Side chains at the interface of a minibinder and a DUF4304 protein

A tryptophan on a loop was the most distinctive residue of the binding site on this target, a DUF4304 domain-containing protein from Actinomycetes.

Target sequence: MVKTILVEALNEVFKPLGFRKKSTNWYRVSGDLYCVVSVQDSSWDESCYVNIGFAPAAKVKASWLPESKCLVRFRADTITSISREGLDLLSGEVAEAGGEGGLRVALVEKVASPVARAVNSIDNIQGLTSLLRTSISDQVFIHREIRDELLAEG

Starting minibinder, 67 residues: QNYVILNKKETKKYNKEVKRIAKSASGPIRRRLMSAYDHNKQPLDNSDDDDDDGDEVQFPSIAALLQ

Predicted starting complex, target first:
């Protein structure tokens, strides 16, 4: 099952970066910004998704917030350089040389590391706002409240 | 315009339509629609019915998903 090995790959990359883990979620506050990275099973087949959620840290009352409740939500491949090979690994039907160990290494290199680099580059609300002012915002889930606050002219 | 802003009731309708189209689609368009359906379904399943007029959310338009 690719999900189990993906979780191991994400944990290997995200734990040293100061993320805490809750089930298949990794979360951290960086500056004024809350971030969570999550694994989600497809309801259609055996594939997995990697999701990234953001919210102002001040709006997170508990120790963590699920990605589905974040004010800004997107698929990891929207803002990362995950290659076609990385996306194919998430389908769960790719054979990888070296068995499960080879698959874990590939998932670290082609999925987890690109996600970590993207998340690290968005380390405060201003960084998130700058990203959302590009055309990428057309591909993301944004609550009206934060859209109005962050993307208003000025 | 490549996005829409929807309240909870409109989001449920949007997601049902995405699912309907996904069932008859193929290739990359099908995968994109399936992904959008799954991503949107979690918030809808966890929502309380008594707070349905304050939360509007931006989504890609269905036309954009079909491109």

That tryptophan, Trp44, lay against both binder helices. The second helix also crossed the target strand bearing Arg73, Phe74 and Arg75, while binder residues 56 to 60 ran alongside the target from Ser137 to Arg147. All structures and changes in binding described here were computed, and none was measured. Each variant was made from, and compared with, the best design so far, called the template.

1. E56N changed a binder loop glutamate that held target Arg144 by a backbone hydrogen bond, packing and a salt bridge. The variant was inferior by the score. Asn56 kept the backbone bond and packing, so the missing salt bridge was the likely cost.

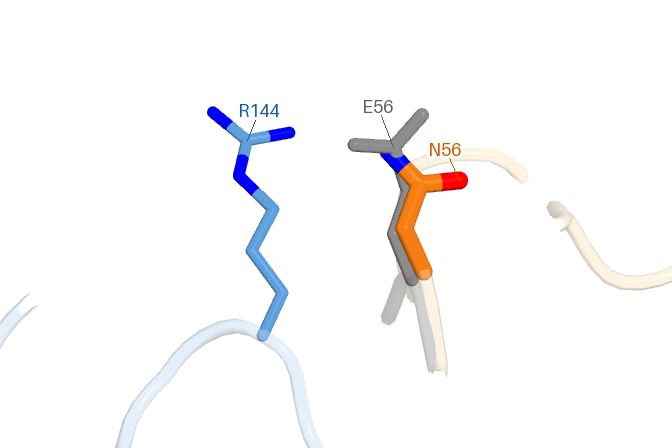
E56N beside target Arg144, with the old side chain gray, the new one orange and the target residue blue. Only one of the repeated predictions is pictured each time, with dashes for its possible hydrogen bonds; some don't hold up in repeat predictions, and the text doesn't count them.

2. H39W replaced a histidine in the second helix that hydrogen-bonded to target Glu67 and Arg73 and lay against Arg73, Phe74 and Arg75. By the score, the result was inferior. Trp39 reached target Phe141 but lost the side-chain bond to Arg73, and binder Pro43 lost contact with both. The larger ring probably crowded its neighbor.

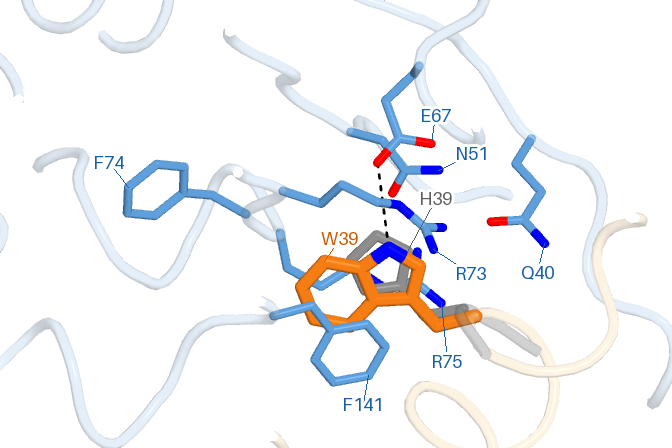
H39W among target Glu67, Arg73, Phe74, Arg75 and Phe141.

3. H39F and V57I changed the same histidine and a strand valine that rested on target Phe141 and His143. Superior by the score, the pair became the template. Phe39 traded its side-chain hydrogen bonds for added packing on target Asn51 and Phe141, while Ile57 kept the valine's partners. Binder Gln42 and Asn46 gained hydrogen bonds to target Gln40 and Ser68, respectively. Better packing may have helped, but this variant could not separate the two mutations.

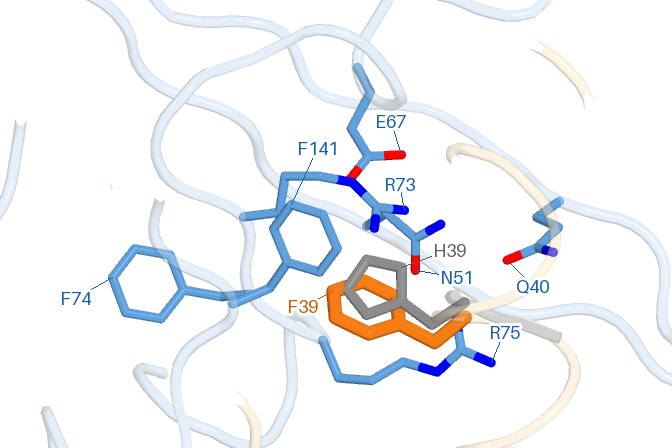
H39F among target Asn51, Glu67, Arg73, Phe74, Arg75 and Phe141.

4. Y3K replaced a tyrosine in the first strand that hydrogen-bonded to and leaned on target Arg147. This variant proved inferior by the score. Lys3 formed a salt bridge with target Asp138 instead, and several packing contacts elsewhere disappeared. The new charge pair apparently did not repay those losses.

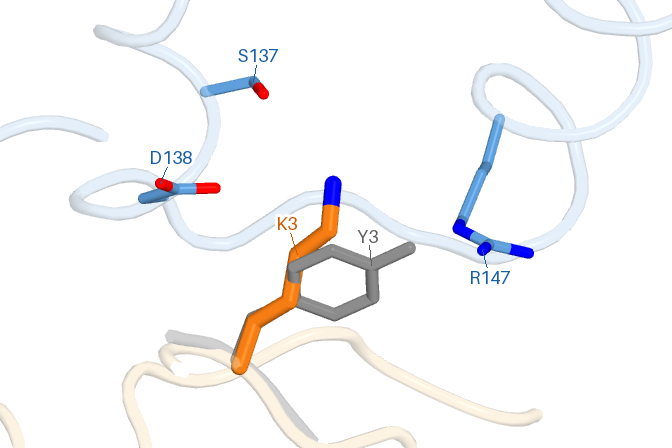
Y3K with target Ser137, Asp138 and Arg147.

5. D51E lengthened an acidic loop residue of the binder that had no lasting contact with the target. The score was essentially unchanged, and the template stayed. Glu51 found no steady partner either, which probably explains why the extra length mattered little.

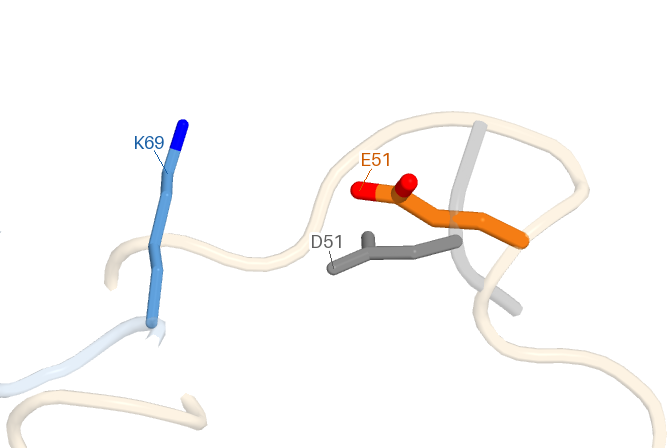
D51E with target Lys69.

6. P60G removed a proline in the second strand that rested against target Gln139. The variant was about level by the score and was not kept. Gly60 only grazed target Asp138, and binder Tyr3 lost its hydrogen bond to target Arg147, suggesting that neither this bond nor the proline's contact was essential.

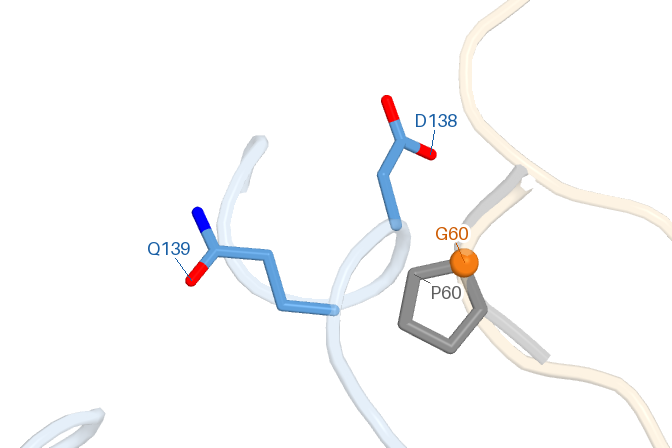
P60G with target Asp138 and Gln139.

7. N40V changed an asparagine in the second helix that only brushed target Phe141. The variant was superior by the score, and Val40 was carried forward. Valine touched Phe141 just as lightly, so the contacts did not explain the gain. A nonpolar side chain may simply have suited the neighborhood of that ring.

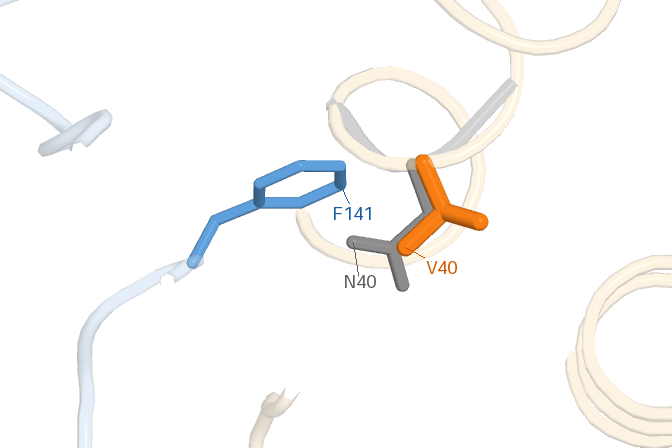
N40V beside target Phe141.

8. Q58D replaced a strand glutamine whose side chain hydrogen-bonded to target Arg147 and the backbone of Ser137, and whose own backbone paired with target Ile142. By the score, it was far inferior. Asp58 made salt bridges with target Arg144 and Arg147 but lost Ser137, and binder Glu56 lost its bridge to Arg144. Aspartate cannot donate a side-chain hydrogen bond as glutamine does, and it may also have competed with Glu56.

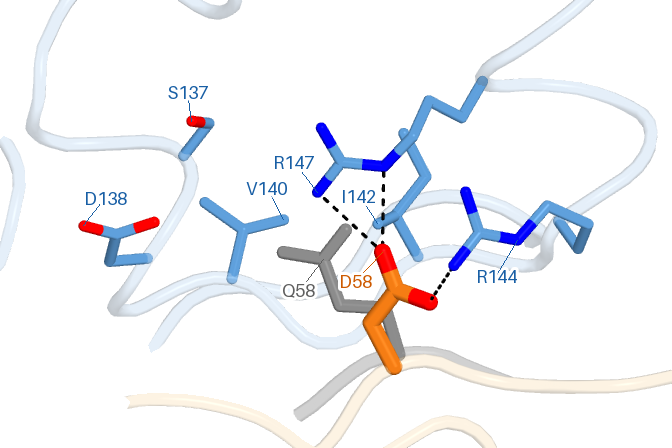
Q58D with target Ser137, Ile142, Arg144 and Arg147.

9. Y37F took the hydroxyl from a helix tyrosine that lay against target Trp44. Variant and template were comparable by the score, so Tyr37 stayed. Phe37 made the same contact, which suggested that the ring did the work.

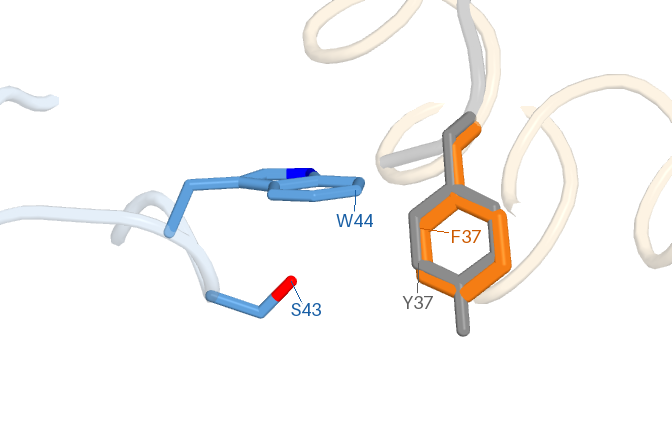
Y37F beside target Ser43 and Trp44.

10. Q58E put an acid of similar size in place of the glutamine that bonded to target Ser137, Ile142 and Arg147. The outcome was inferior by the score. Glu58 kept the backbone pairing and formed a salt bridge with Arg147, but the Ser137 bond was again absent. With length preserved, the missing amide donor seemed the likely cause.

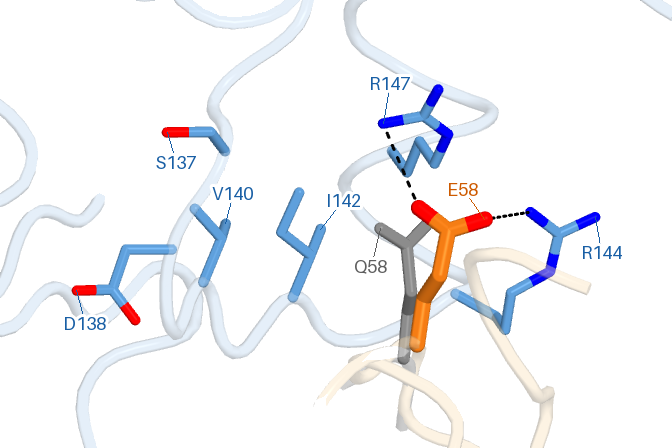
Q58E with target Ser137, Ile142 and Arg147.

11. E56H exchanged the glutamate that formed a salt bridge with target Arg144. The score hardly moved, and the template kept Glu56. His56 retained the backbone bond and packing and made a side-chain hydrogen bond to Arg144, which Asn56 had lacked. Such a bond could apparently stand in for the charge pair.

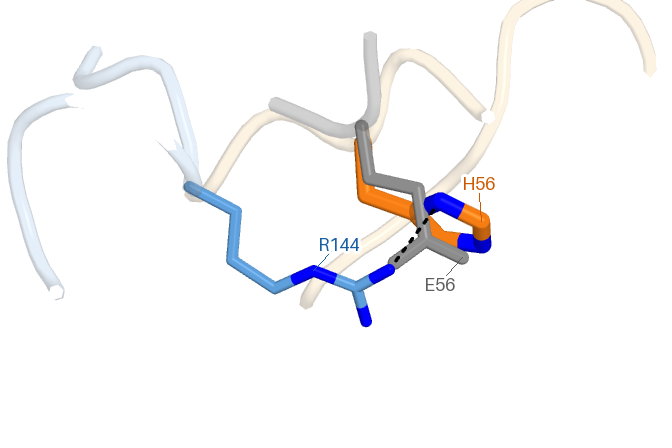
E56H beside target Arg144.

12. F59I replaced a strand phenylalanine that sat against target Phe141. This mutation was superior by the score and entered the template. Ile59 met the same ring, so the contacts offered no explanation. Its beta-branched side chain may have favored the strand conformation or fitted more neatly.

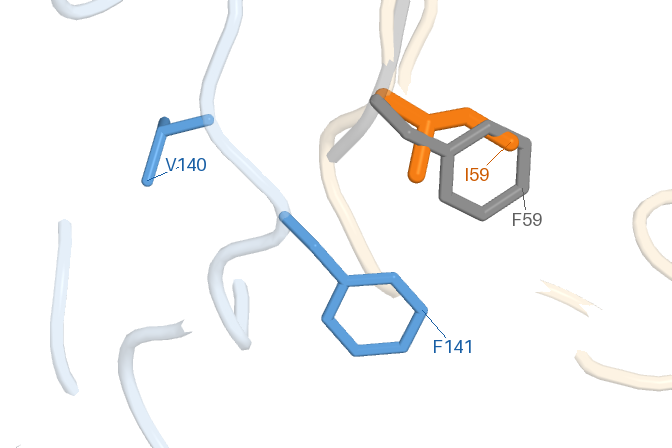
F59I with target Val140 and Phe141.

13. I5E and R31H changed a strand isoleucine that touched target Arg144 and a helix arginine close to the like-charged target Arg84. Together they were inferior by the score. Glu5 formed a salt bridge with target Arg147, and His31 had no stable partner. Lost packing may have outweighed the better charge arrangement, though neither mutation was tested alone.

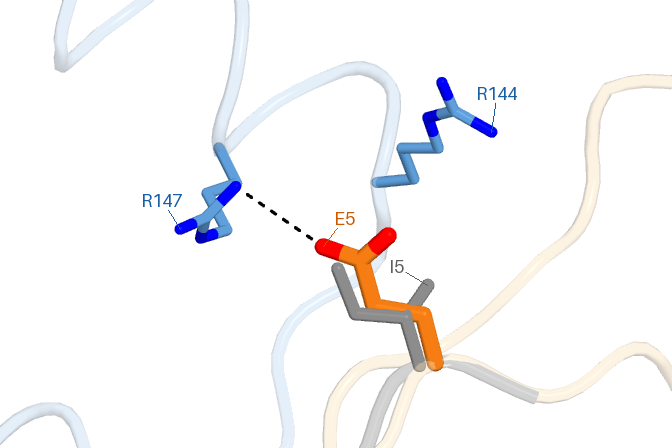
I5E with target Arg144 and Arg147.

14. S35N and I59M altered a helix serine that touched target Tyr49 and hydrogen-bonded to Arg75, along with the isoleucine on target Phe141. The double variant came out inferior by the score. Asn35 preserved the serine's contacts and added packing on Arg75, whereas Met59 left Phe141 and only skimmed target Val140. That departure was a plausible cause, but Asn35 could also have contributed.

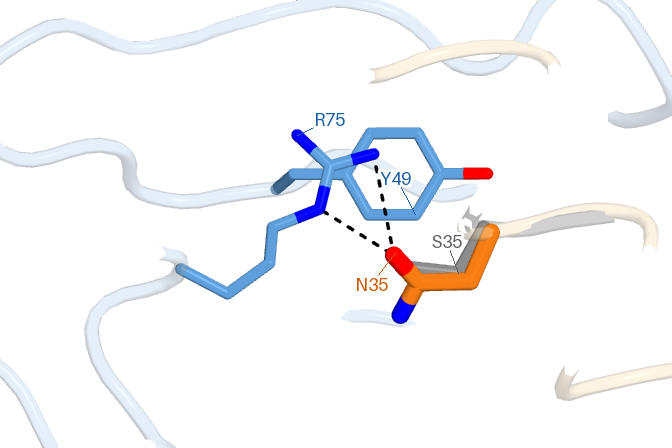
S35N with target Tyr49 and Arg75.

15. F39H returned histidine to the position where phenylalanine lay against target Asn51, Arg73, Phe74, Arg75 and Phe141. By the score, the variant was inferior. His39 regained its hydrogen bonds to target Glu67 and Arg73 but lost Asn51 and Phe141. This single change showed that phenylalanine was favored in its own right, probably because its packing was worth more than those bonds.

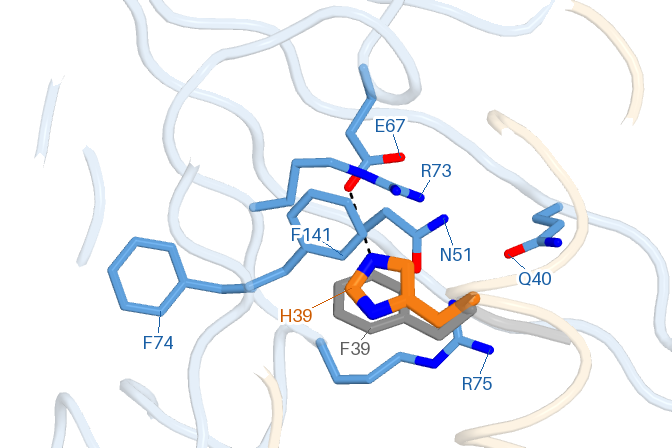
F39H among target Asn51, Glu67, Arg73, Phe74, Arg75 and Phe141.

16. E56Y and Q58F placed aromatic rings where glutamate had bonded to target Arg144 and glutamine to target Ser137, Ile142 and Arg147. The pair was inferior by a wide margin in the score. Both rings still touched the target, but the two positions lost all their polar bonds to it, backbone pairing included. New hydrogen bonds elsewhere apparently could not offset this, and the blame could not be divided between the mutations.

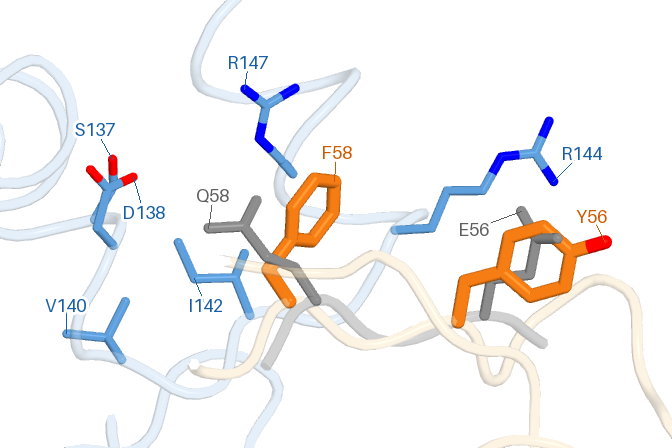
Q58F and E56Y with target Ser137, Ile142, Arg144 and Arg147.

17. F39Y added a hydroxyl to the ring seated among target Asn51, Arg73, Phe74, Arg75 and Phe141. The variant was far inferior by the score. Tyr39 kept those contacts and added hydrogen bonds to target Glu67 and the backbone of Phe74, so the contacts alone did not explain the drop. Fitting the hydroxyl and stripping it of water may have cost more than the bonds returned.

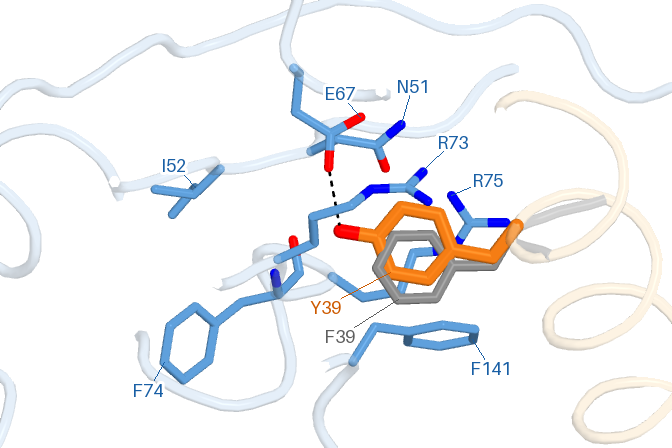
F39Y among target Asn51, Glu67, Arg73, Phe74, Arg75 and Phe141.

18. E56W substituted tryptophan for the glutamate paired with target Arg144. It was inferior to the template by the score. Trp56 kept only the backbone bond, losing both packing and salt bridge. As with asparagine, the likely shortfall was the lack of a side-chain bond to the arginine.

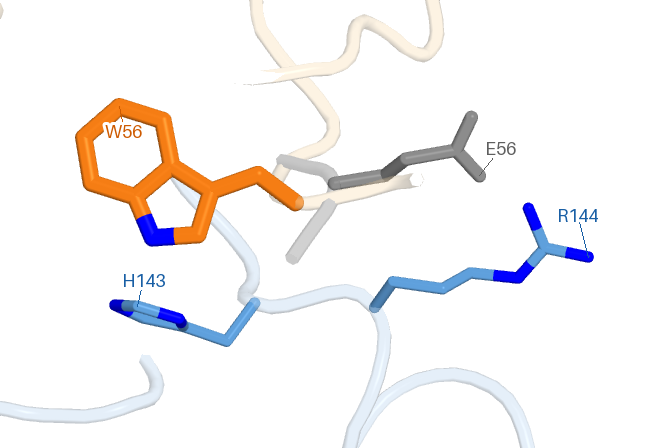
E56W with target His143 and Arg144.

The best design was variant 12, which carried H39F, N40V, V57I and F59I. It was far superior to the start by the score, and its interface was predicted with confidence.

Its sequence: QNYVILNKKETKKYNKEVKRIAKSASGPIRRRLMSAYDFVKQPLDNSDDDDDDGDEIQIPSIAALLQ

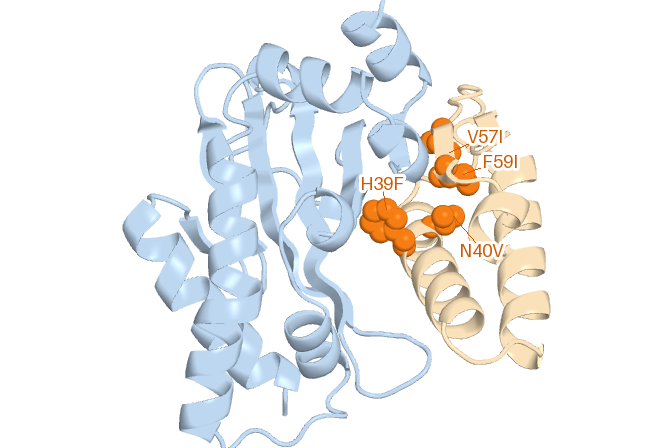
The whole final complex, with the target pale blue, the binder pale orange and the side chains changed by H39F, N40V, V57I and F59I as orange spheres.

The predictions favored nonpolar binder side chains of moderate size around target Phe141: phenylalanine at 39, valine at 40 and isoleucine at 59. Ile57 joined this cluster but was never tested alone. Position 39 was selective, since histidine, tryptophan and especially tyrosine fared worse despite offering hydrogen bonds. Against target Trp44, either tyrosine or phenylalanine served at binder position 37. Binder Met34 also held Trp44, and Asp38 bonded to target Gln40, Ser43 and Tyr49, though neither was varied.

Along target residues 137 to 147, the predictions favored intact backbone pairing and particular polar side chains on the binder: glutamine at 58 to reach the backbone of Ser137, glutamate or histidine at 56 to bond with Arg144, and tyrosine over lysine at 3, beside Arg147. Binder positions 51 and 60 tolerated the changes tried. The choices to avoid, by these predictions, were an acid at 58, aromatic rings at 56 and 58 together, and new salt bridges gained at the expense of existing packing or hydrogen bonds.